# Nanobody mutations against a SLAP domain-containing protein

The target was the SLAP domain-containing protein of Paraliobacillus ryukyuensis.

Target sequence: MQQLQFEDAWKRTISDQDRKLIYQVFNDTVIDTSSTIKVSNVRHDTNHKEEELMISIIHNFSESNFTLSNCYIEYLENKTVIATHQLHFPTLTIPAHTSMPWTFIFPKESFEQQPSWELGELRIGEGAK

Starting nanobody, numbered sequentially along the chain: QVQLQESGGGLVQAGGSLRLSCAASGSIFSIDRMGWYRQAPGKQRELLASIFSDGDTNYADSVKDRFTISRDNAKNTVYLQINSLKPEDTAVYYCNSDVSVTDNVVRGYWGQGTQVTVSS

All structures and changes in binding were computed, and none was measured in the laboratory.

## Step 1. Positions 33 and 109

The nanobody received phenylalanine in place of Arg33 in CDR1 and glutamate in place of Tyr109 in CDR3. Arg33 had rested against target Tyr23, and Tyr109 had grazed target Met1. The modelled interaction became much weaker, and the starting design remained the baseline. No reliable binding pose emerged, so the loss could not be traced to either mutation.

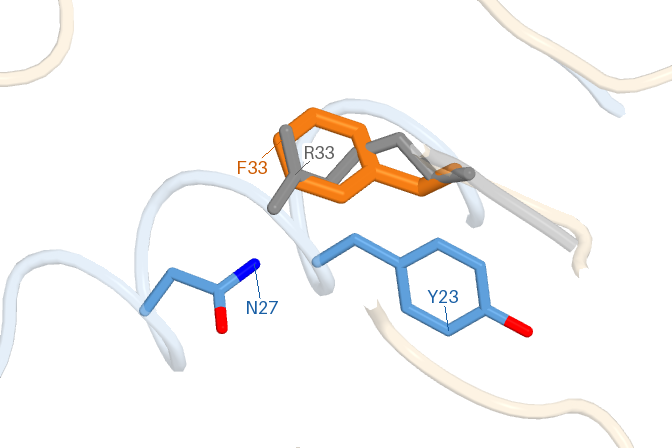
Phenylalanine (orange) in place of Arg33 (gray), overlaid on the baseline pose, with target Tyr23 and Asn27 in blue. Here and below, any dashes link polar atoms that lie close in one sampled model; the description keeps to bonds found in a majority of the models.

## Step 2. Positions 33 and 52

This step put glycine in place of Arg33 and glutamate in place of Phe52 in CDR2. The original side chains had touched Tyr23 and Lys20, respectively, on a target helix. The pair weakened the predicted interaction sharply and was dropped. The nanobody could not be placed with confidence. Glycine may have left a gap or loosened CDR1, but its effect was not isolated.

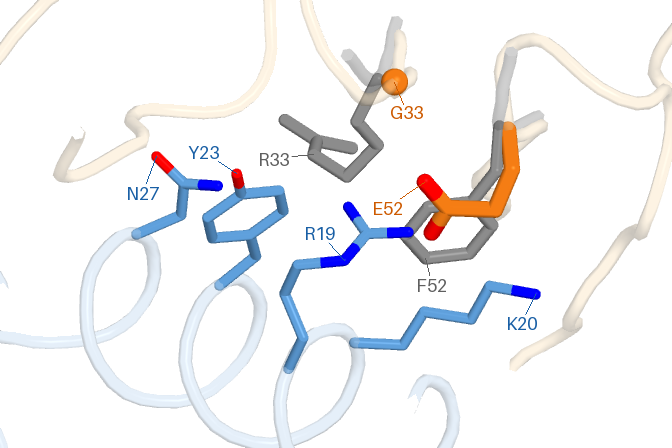
Glycine in place of Arg33 and glutamate in place of Phe52, overlaid on the baseline pose near target Lys20 and Tyr23.

## Step 3. Positions 106 and 108

CDR3 received serine in place of Val106 and aspartate in place of Gly108. Val106 had formed a backbone hydrogen bond with target Leu4 and lain against Leu4 and Tyr23, while Gly108 had only brushed target Met1 and Phe26. A far weaker modelled interaction ruled the pair out. The pose was uncertain, but polar groups plausibly suited this largely hydrophobic surface poorly.

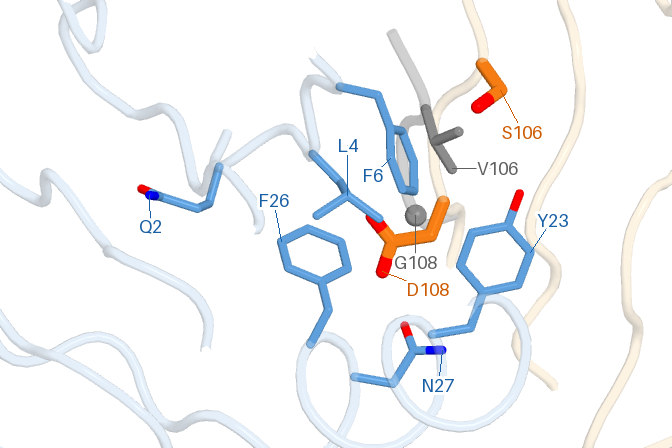
Serine in place of Val106 and aspartate in place of Gly108, overlaid on the baseline pose near target Leu4, Tyr23 and Phe26.

## Step 4. Positions 52 and 98

Threonine in place of Phe52 was combined with asparagine in place of Asp98 in CDR3. Phe52 had contacted target Lys20, and Asp98 had touched target Tyr23 and hydrogen-bonded to Asn27. The computed interaction was much weaker, and the baseline stood. With no dependable pose, contacts could not explain the result.

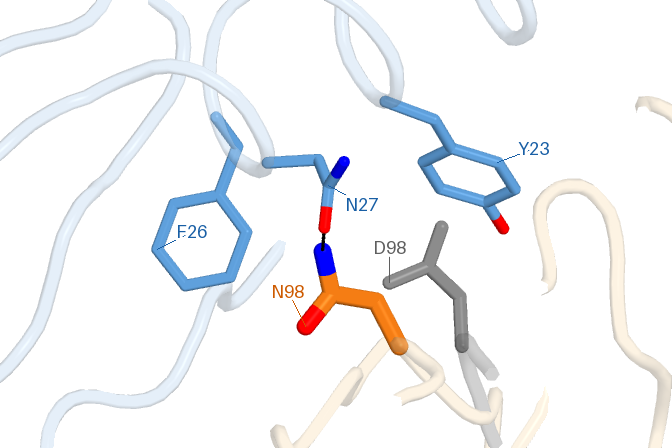
Asparagine in place of Asp98, with target Tyr23, Phe26 and Asn27.

## Step 5. Positions 32 and 105

The mutations were glutamate in place of Asp32 in CDR1 and proline in place of Val105 in CDR3. Asp32 had leaned on target Tyr23 and hydrogen-bonded to it, and Val105 had lain across target Gln3 and Gln5. The modelled interaction weakened greatly, and neither mutation was kept. The binding geometry was unresolved. Proline restricts the backbone and may have disturbed the pairing of its neighbours with target Leu4 and Phe6.

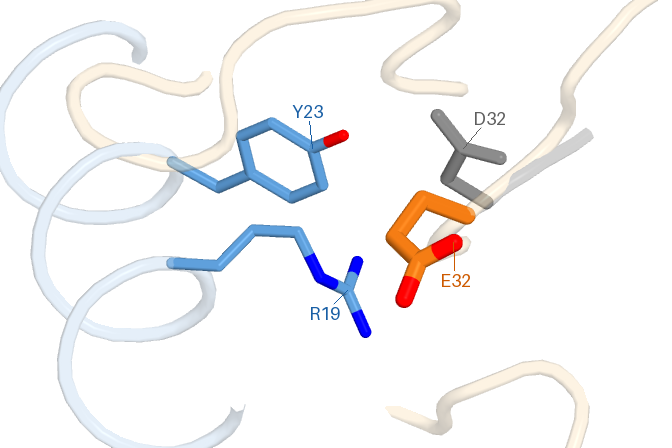
Glutamate in place of Asp32, overlaid on the baseline pose near target Arg19 and Tyr23.

## Step 6. Position 32

Glutamate in place of Asp32, a hydrogen-bond partner of target Tyr23, was next tested alone. The predicted interaction was weaker, and the baseline was unchanged. Glu32 still touched Tyr23 but made no hydrogen bond to it. Nanobody Asp103 also lost a backbone hydrogen bond to target Lys11, which Asn104 now contacted. In these surroundings, the longer side chain probably misplaced the carboxylate. The larger loss in step 5 suggested an added cost from proline.

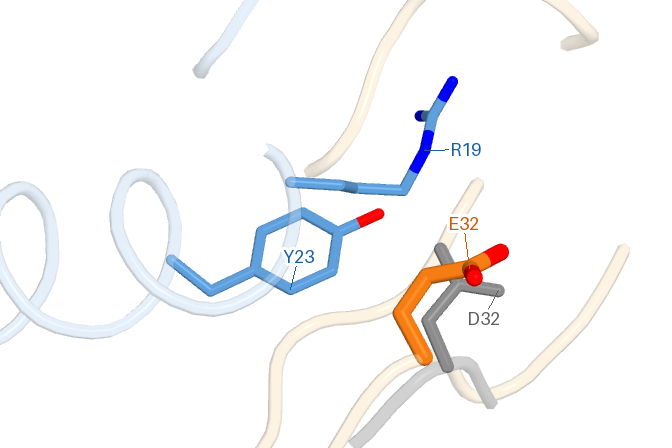
Glutamate in place of Asp32, with target Arg19 and Tyr23.

## Step 7. Position 33

This variant carried methionine in place of Arg33, which had lain against target Tyr23. It gave a weaker modelled interaction and was set aside. Met33 only skimmed target Asn27. Nanobody Phe52 gained contact with Tyr23, but in the framework Tyr37 lost its hydrogen bond to target Asp28, and Leu47 parted from target Gln24. In this background, methionine apparently offered too little contact to offset the losses.

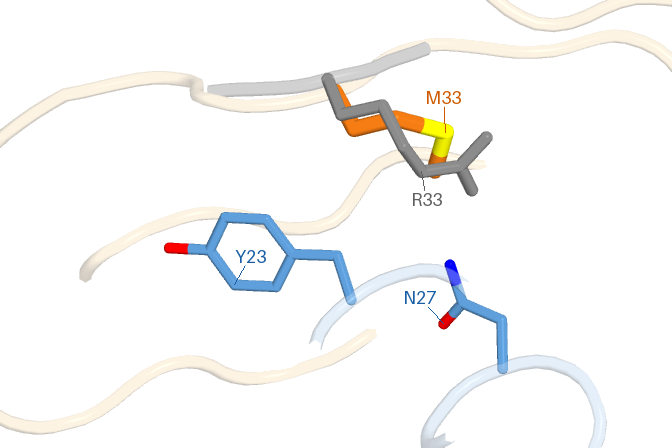
Methionine in place of Arg33, with target Tyr23 and Asn27.

## Step 8. Position 98

Glycine was introduced in place of Asp98, which had touched target Tyr23 and hydrogen-bonded to Asn27. The computed interaction became far weaker, and the mutation was discarded. No trustworthy pose was found. Removing the side chain probably left a hollow against the target helix and made CDR3 more flexible.

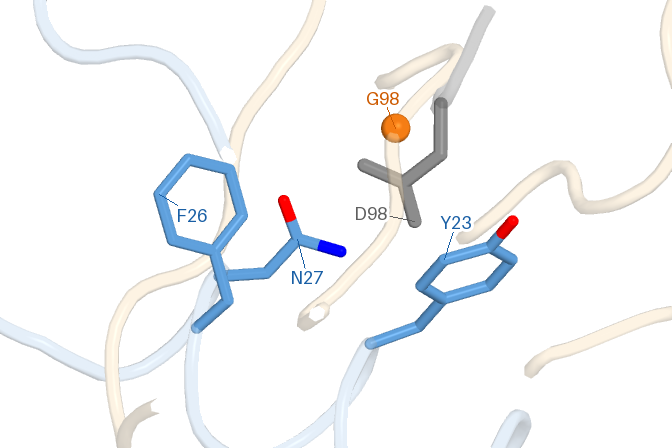
Glycine in place of Asp98, overlaid on the baseline pose near target Tyr23, Phe26 and Asn27.

## Step 9. Position 98

Leucine was introduced in place of Asp98, the same neighbour of target Tyr23 and Asn27. The modelled interaction grew stronger, and this variant became the baseline.

Leu98 nestled against target Tyr23, Phe26 and Asn27. Nanobody Tyr37 gained a hydrogen bond to Asn27, and Phe52 reached Tyr23. In exchange, Asp32 lost its hydrogen bond to Tyr23, Arg33 eased away from that ring, and Leu47 left target Gln24. A hydrophobic side chain probably suited the two aromatic rings better than a carboxylate, which is costly to bury, while Tyr37 supplied a polar partner for Asn27.

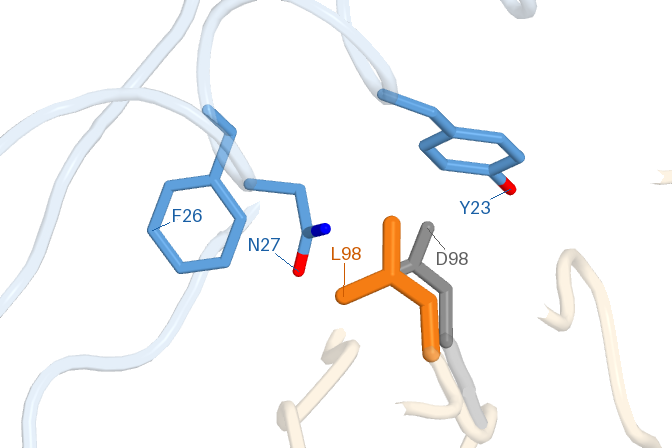
Leucine in place of Asp98, with target Tyr23, Phe26 and Asn27.

## Step 10. Position 109

The Leu98 baseline received phenylalanine in place of Tyr109, which by then rested on target Met1. The predicted interaction was essentially unchanged, and tyrosine was retained. Phe109 made the same contact, suggesting that the hydroxyl group contributed little.

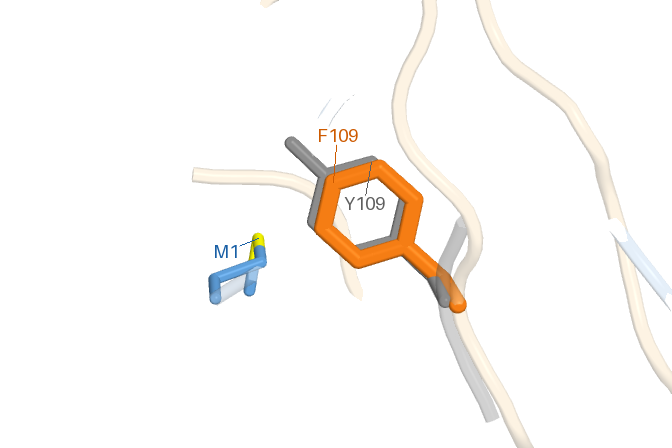
Phenylalanine in place of Tyr109, with target Met1.

## Step 11. Position 107

This step put aspartate in place of Arg107 in CDR3. The arginine had stretched along target Met1 and Gln3 and hydrogen-bonded to the latter. The modelled interaction weakened severely, so Arg107 stayed. The variant had no reliable pose. Aspartate was probably too short to reproduce those contacts, and the reversed charge may have added to the cost.

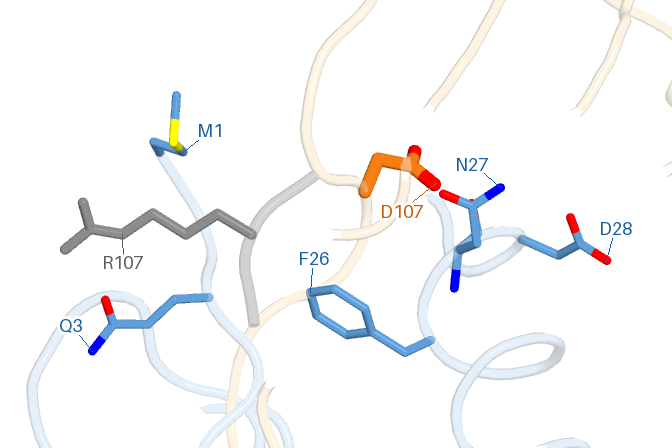
Aspartate in place of Arg107, overlaid on the baseline pose near target Met1, Gln3 and Asp28.

## Step 12. Position 32

Glutamate in place of Asp32 was tested on the Leu98 baseline, where the aspartate touched target Tyr23 without a hydrogen bond. The computed interaction strengthened, and Glu32 was carried forward. It kept the contact and restored the hydrogen bond to Tyr23, the reverse of its effect in step 6. Leu98 had probably shifted the fit around the ring enough to make the extra reach useful.

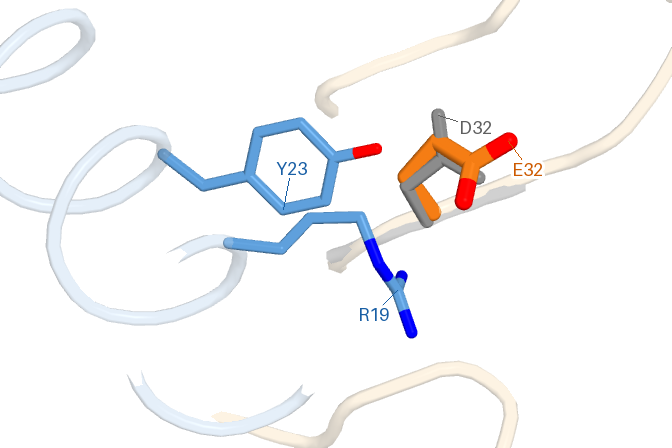
Glutamate in place of Asp32, with target Arg19 and Tyr23.

## Step 13. Positions 32 and 52

Isoleucine in place of Glu32 was paired with valine in place of Phe52. Glu32 had hydrogen-bonded to target Tyr23, and Phe52 had spanned target Lys20 and Tyr23. The result was a much weaker modelled interaction, and the baseline held.

Ile32 touched Tyr23 without a hydrogen bond, and Val52 made no consistent contact. Nanobody Tyr37 also lost its bond to target Asp28, and Val106 its contact with Tyr23. Both mutations removed interactions without supplying new ones, which probably explained the loss, although their shares were not separated.

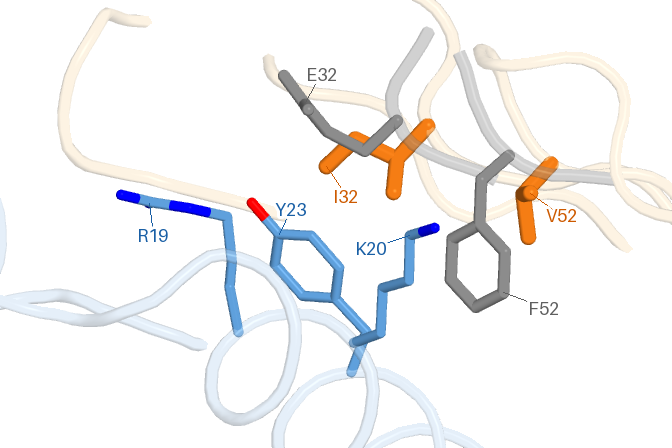
Isoleucine in place of Glu32 and valine in place of Phe52, with target Arg19, Lys20 and Tyr23.

## Step 14. Positions 33 and 108

The mutations were methionine in place of Arg33 and leucine in place of Gly108. In this baseline, Arg33 had only glancing contact with target Tyr23, Gln24 and Asn27, as did Gly108 with target Phe26. Together they made the predicted interaction stronger, and both joined the baseline.

Met33 settled against target Asn27, which Leu108 only brushed, and nanobody Asp56 gained close contact with target Lys20. Three nanobody contacts disappeared: Tyr37 with target Asp28, Leu98 with Asn27, and Val106 with Tyr23. Arginine may have been easier to replace than in step 7 because it had already loosened from Tyr23. The gain could not, however, be assigned to either mutation alone.

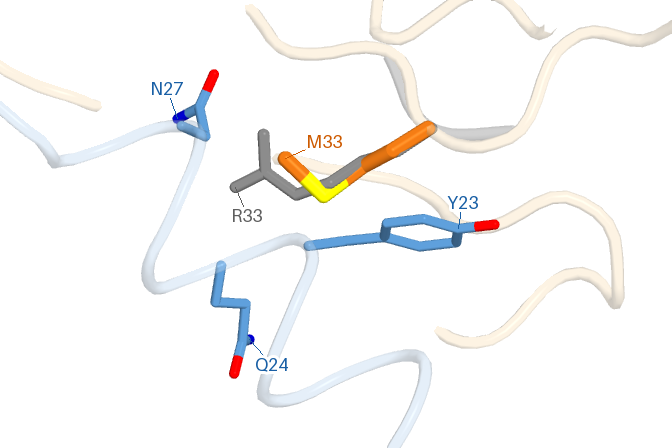
Methionine in place of Arg33, with target Tyr23, Gln24 and Asn27.

## Step 15. Position 52

Aspartate was tested in place of Phe52, whose ring lay against target Lys20, Tyr23 and Gln24. The modelled interaction stayed about level, and phenylalanine was kept.

Asp52 formed a salt bridge with Lys20. Nanobody Met33 and Asp56 lost their packing against Asn27 and Lys20, respectively, and Asp54 came near the like charge of target Asp16. The salt bridge apparently offset these costs, so an aromatic ring was not essential in this background.

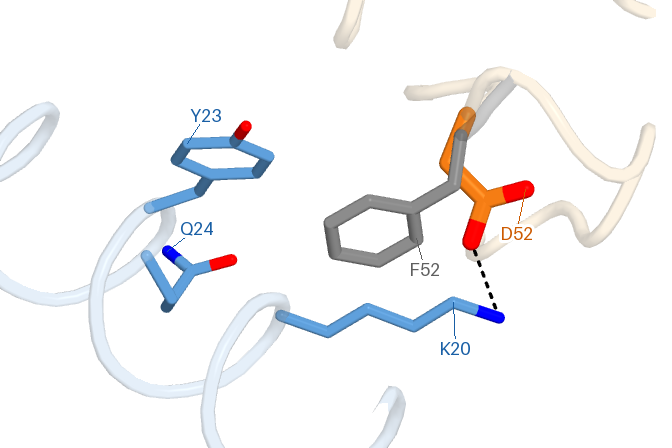
Aspartate in place of Phe52, with target Lys20, Tyr23 and Gln24.

## Step 16. Positions 105 and 107

CDR3 received phenylalanine in place of Val105 and lysine in place of Arg107. Val105 had contacted target Gln3 and Gln5, and Arg107 had touched target Met1 and hydrogen-bonded to Gln3. The computed interaction was far weaker, and the pair was not adopted.

Phe105 met the same glutamines, and Lys107 lay against Met1 and Gln3 without the hydrogen bond. Among other shifts, nanobody Asp54 approached target Asp16, while Tyr37 regained its bond to target Asp28. The missing Gln3 bond or the bulkier ring may have mattered, but the contacts did not readily explain so large a loss.

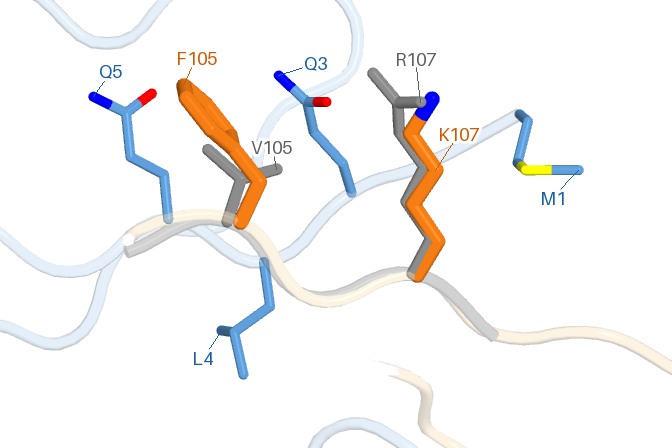
Phenylalanine in place of Val105 and lysine in place of Arg107, with target Met1, Gln3, Leu4 and Gln5.

## Final design and predicted preferences

The best design came from step 14 and carried Glu32, Met33, Leu98 and Leu108. Its modelled interaction was far stronger than that of the starting nanobody, and its interface was predicted with confidence.

Final sequence: QVQLQESGGGLVQAGGSLRLSCAASGSIFSIEMMGWYRQAPGKQRELLASIFSDGDTNYADSVKDRFTISRDNAKNTVYLQINSLKPEDTAVYYCNSLVSVTDNVVRLYWGQGTQVTVSS

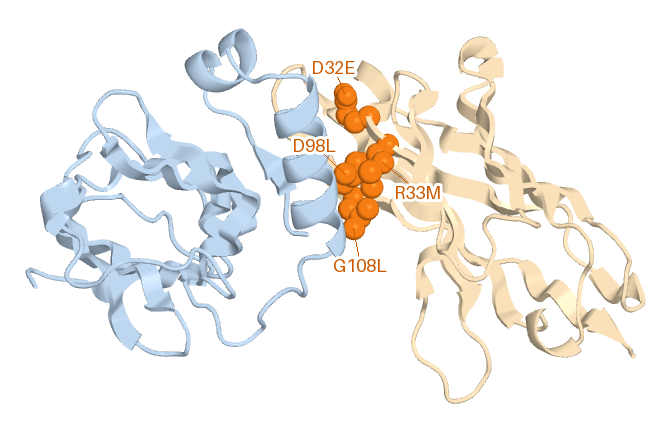
The final complex, with the target in pale blue, the nanobody in pale orange and the side chains that differ from the start as orange spheres.

Against the target helix, the predictions favored hydrophobic leucine at nanobody position 98, beside target Tyr23 and Phe26. Once it was present, they favored glutamate at 32 for a hydrogen bond to Tyr23, and methionine at 33 together with leucine at 108. Position 52 accepted either an aromatic ring or an aspartate paired with target Lys20. Nanobody Asp54 and Asp56 formed salt bridges to that lysine, and Tyr37 and Asn96 hydrogen-bonded to target Asn27, although these four were never varied.

Near the target's N-terminus, nanobody Asn104 and Val106 paired backbone to backbone with target Phe6 and Leu4, and Asp103 formed a salt bridge with target Lys11. Here the predictions favored keeping valines at 105 and 106 and arginine at 107, while either tyrosine or phenylalanine served at 109.

The predictions disfavored glycine at 98 and aspartate at 107. On the less direct evidence of paired mutations, they also argued against phenylalanine or glycine at 33, isoleucine at 32 with valine at 52, proline or phenylalanine at 105, and polar residues at 106 and 108.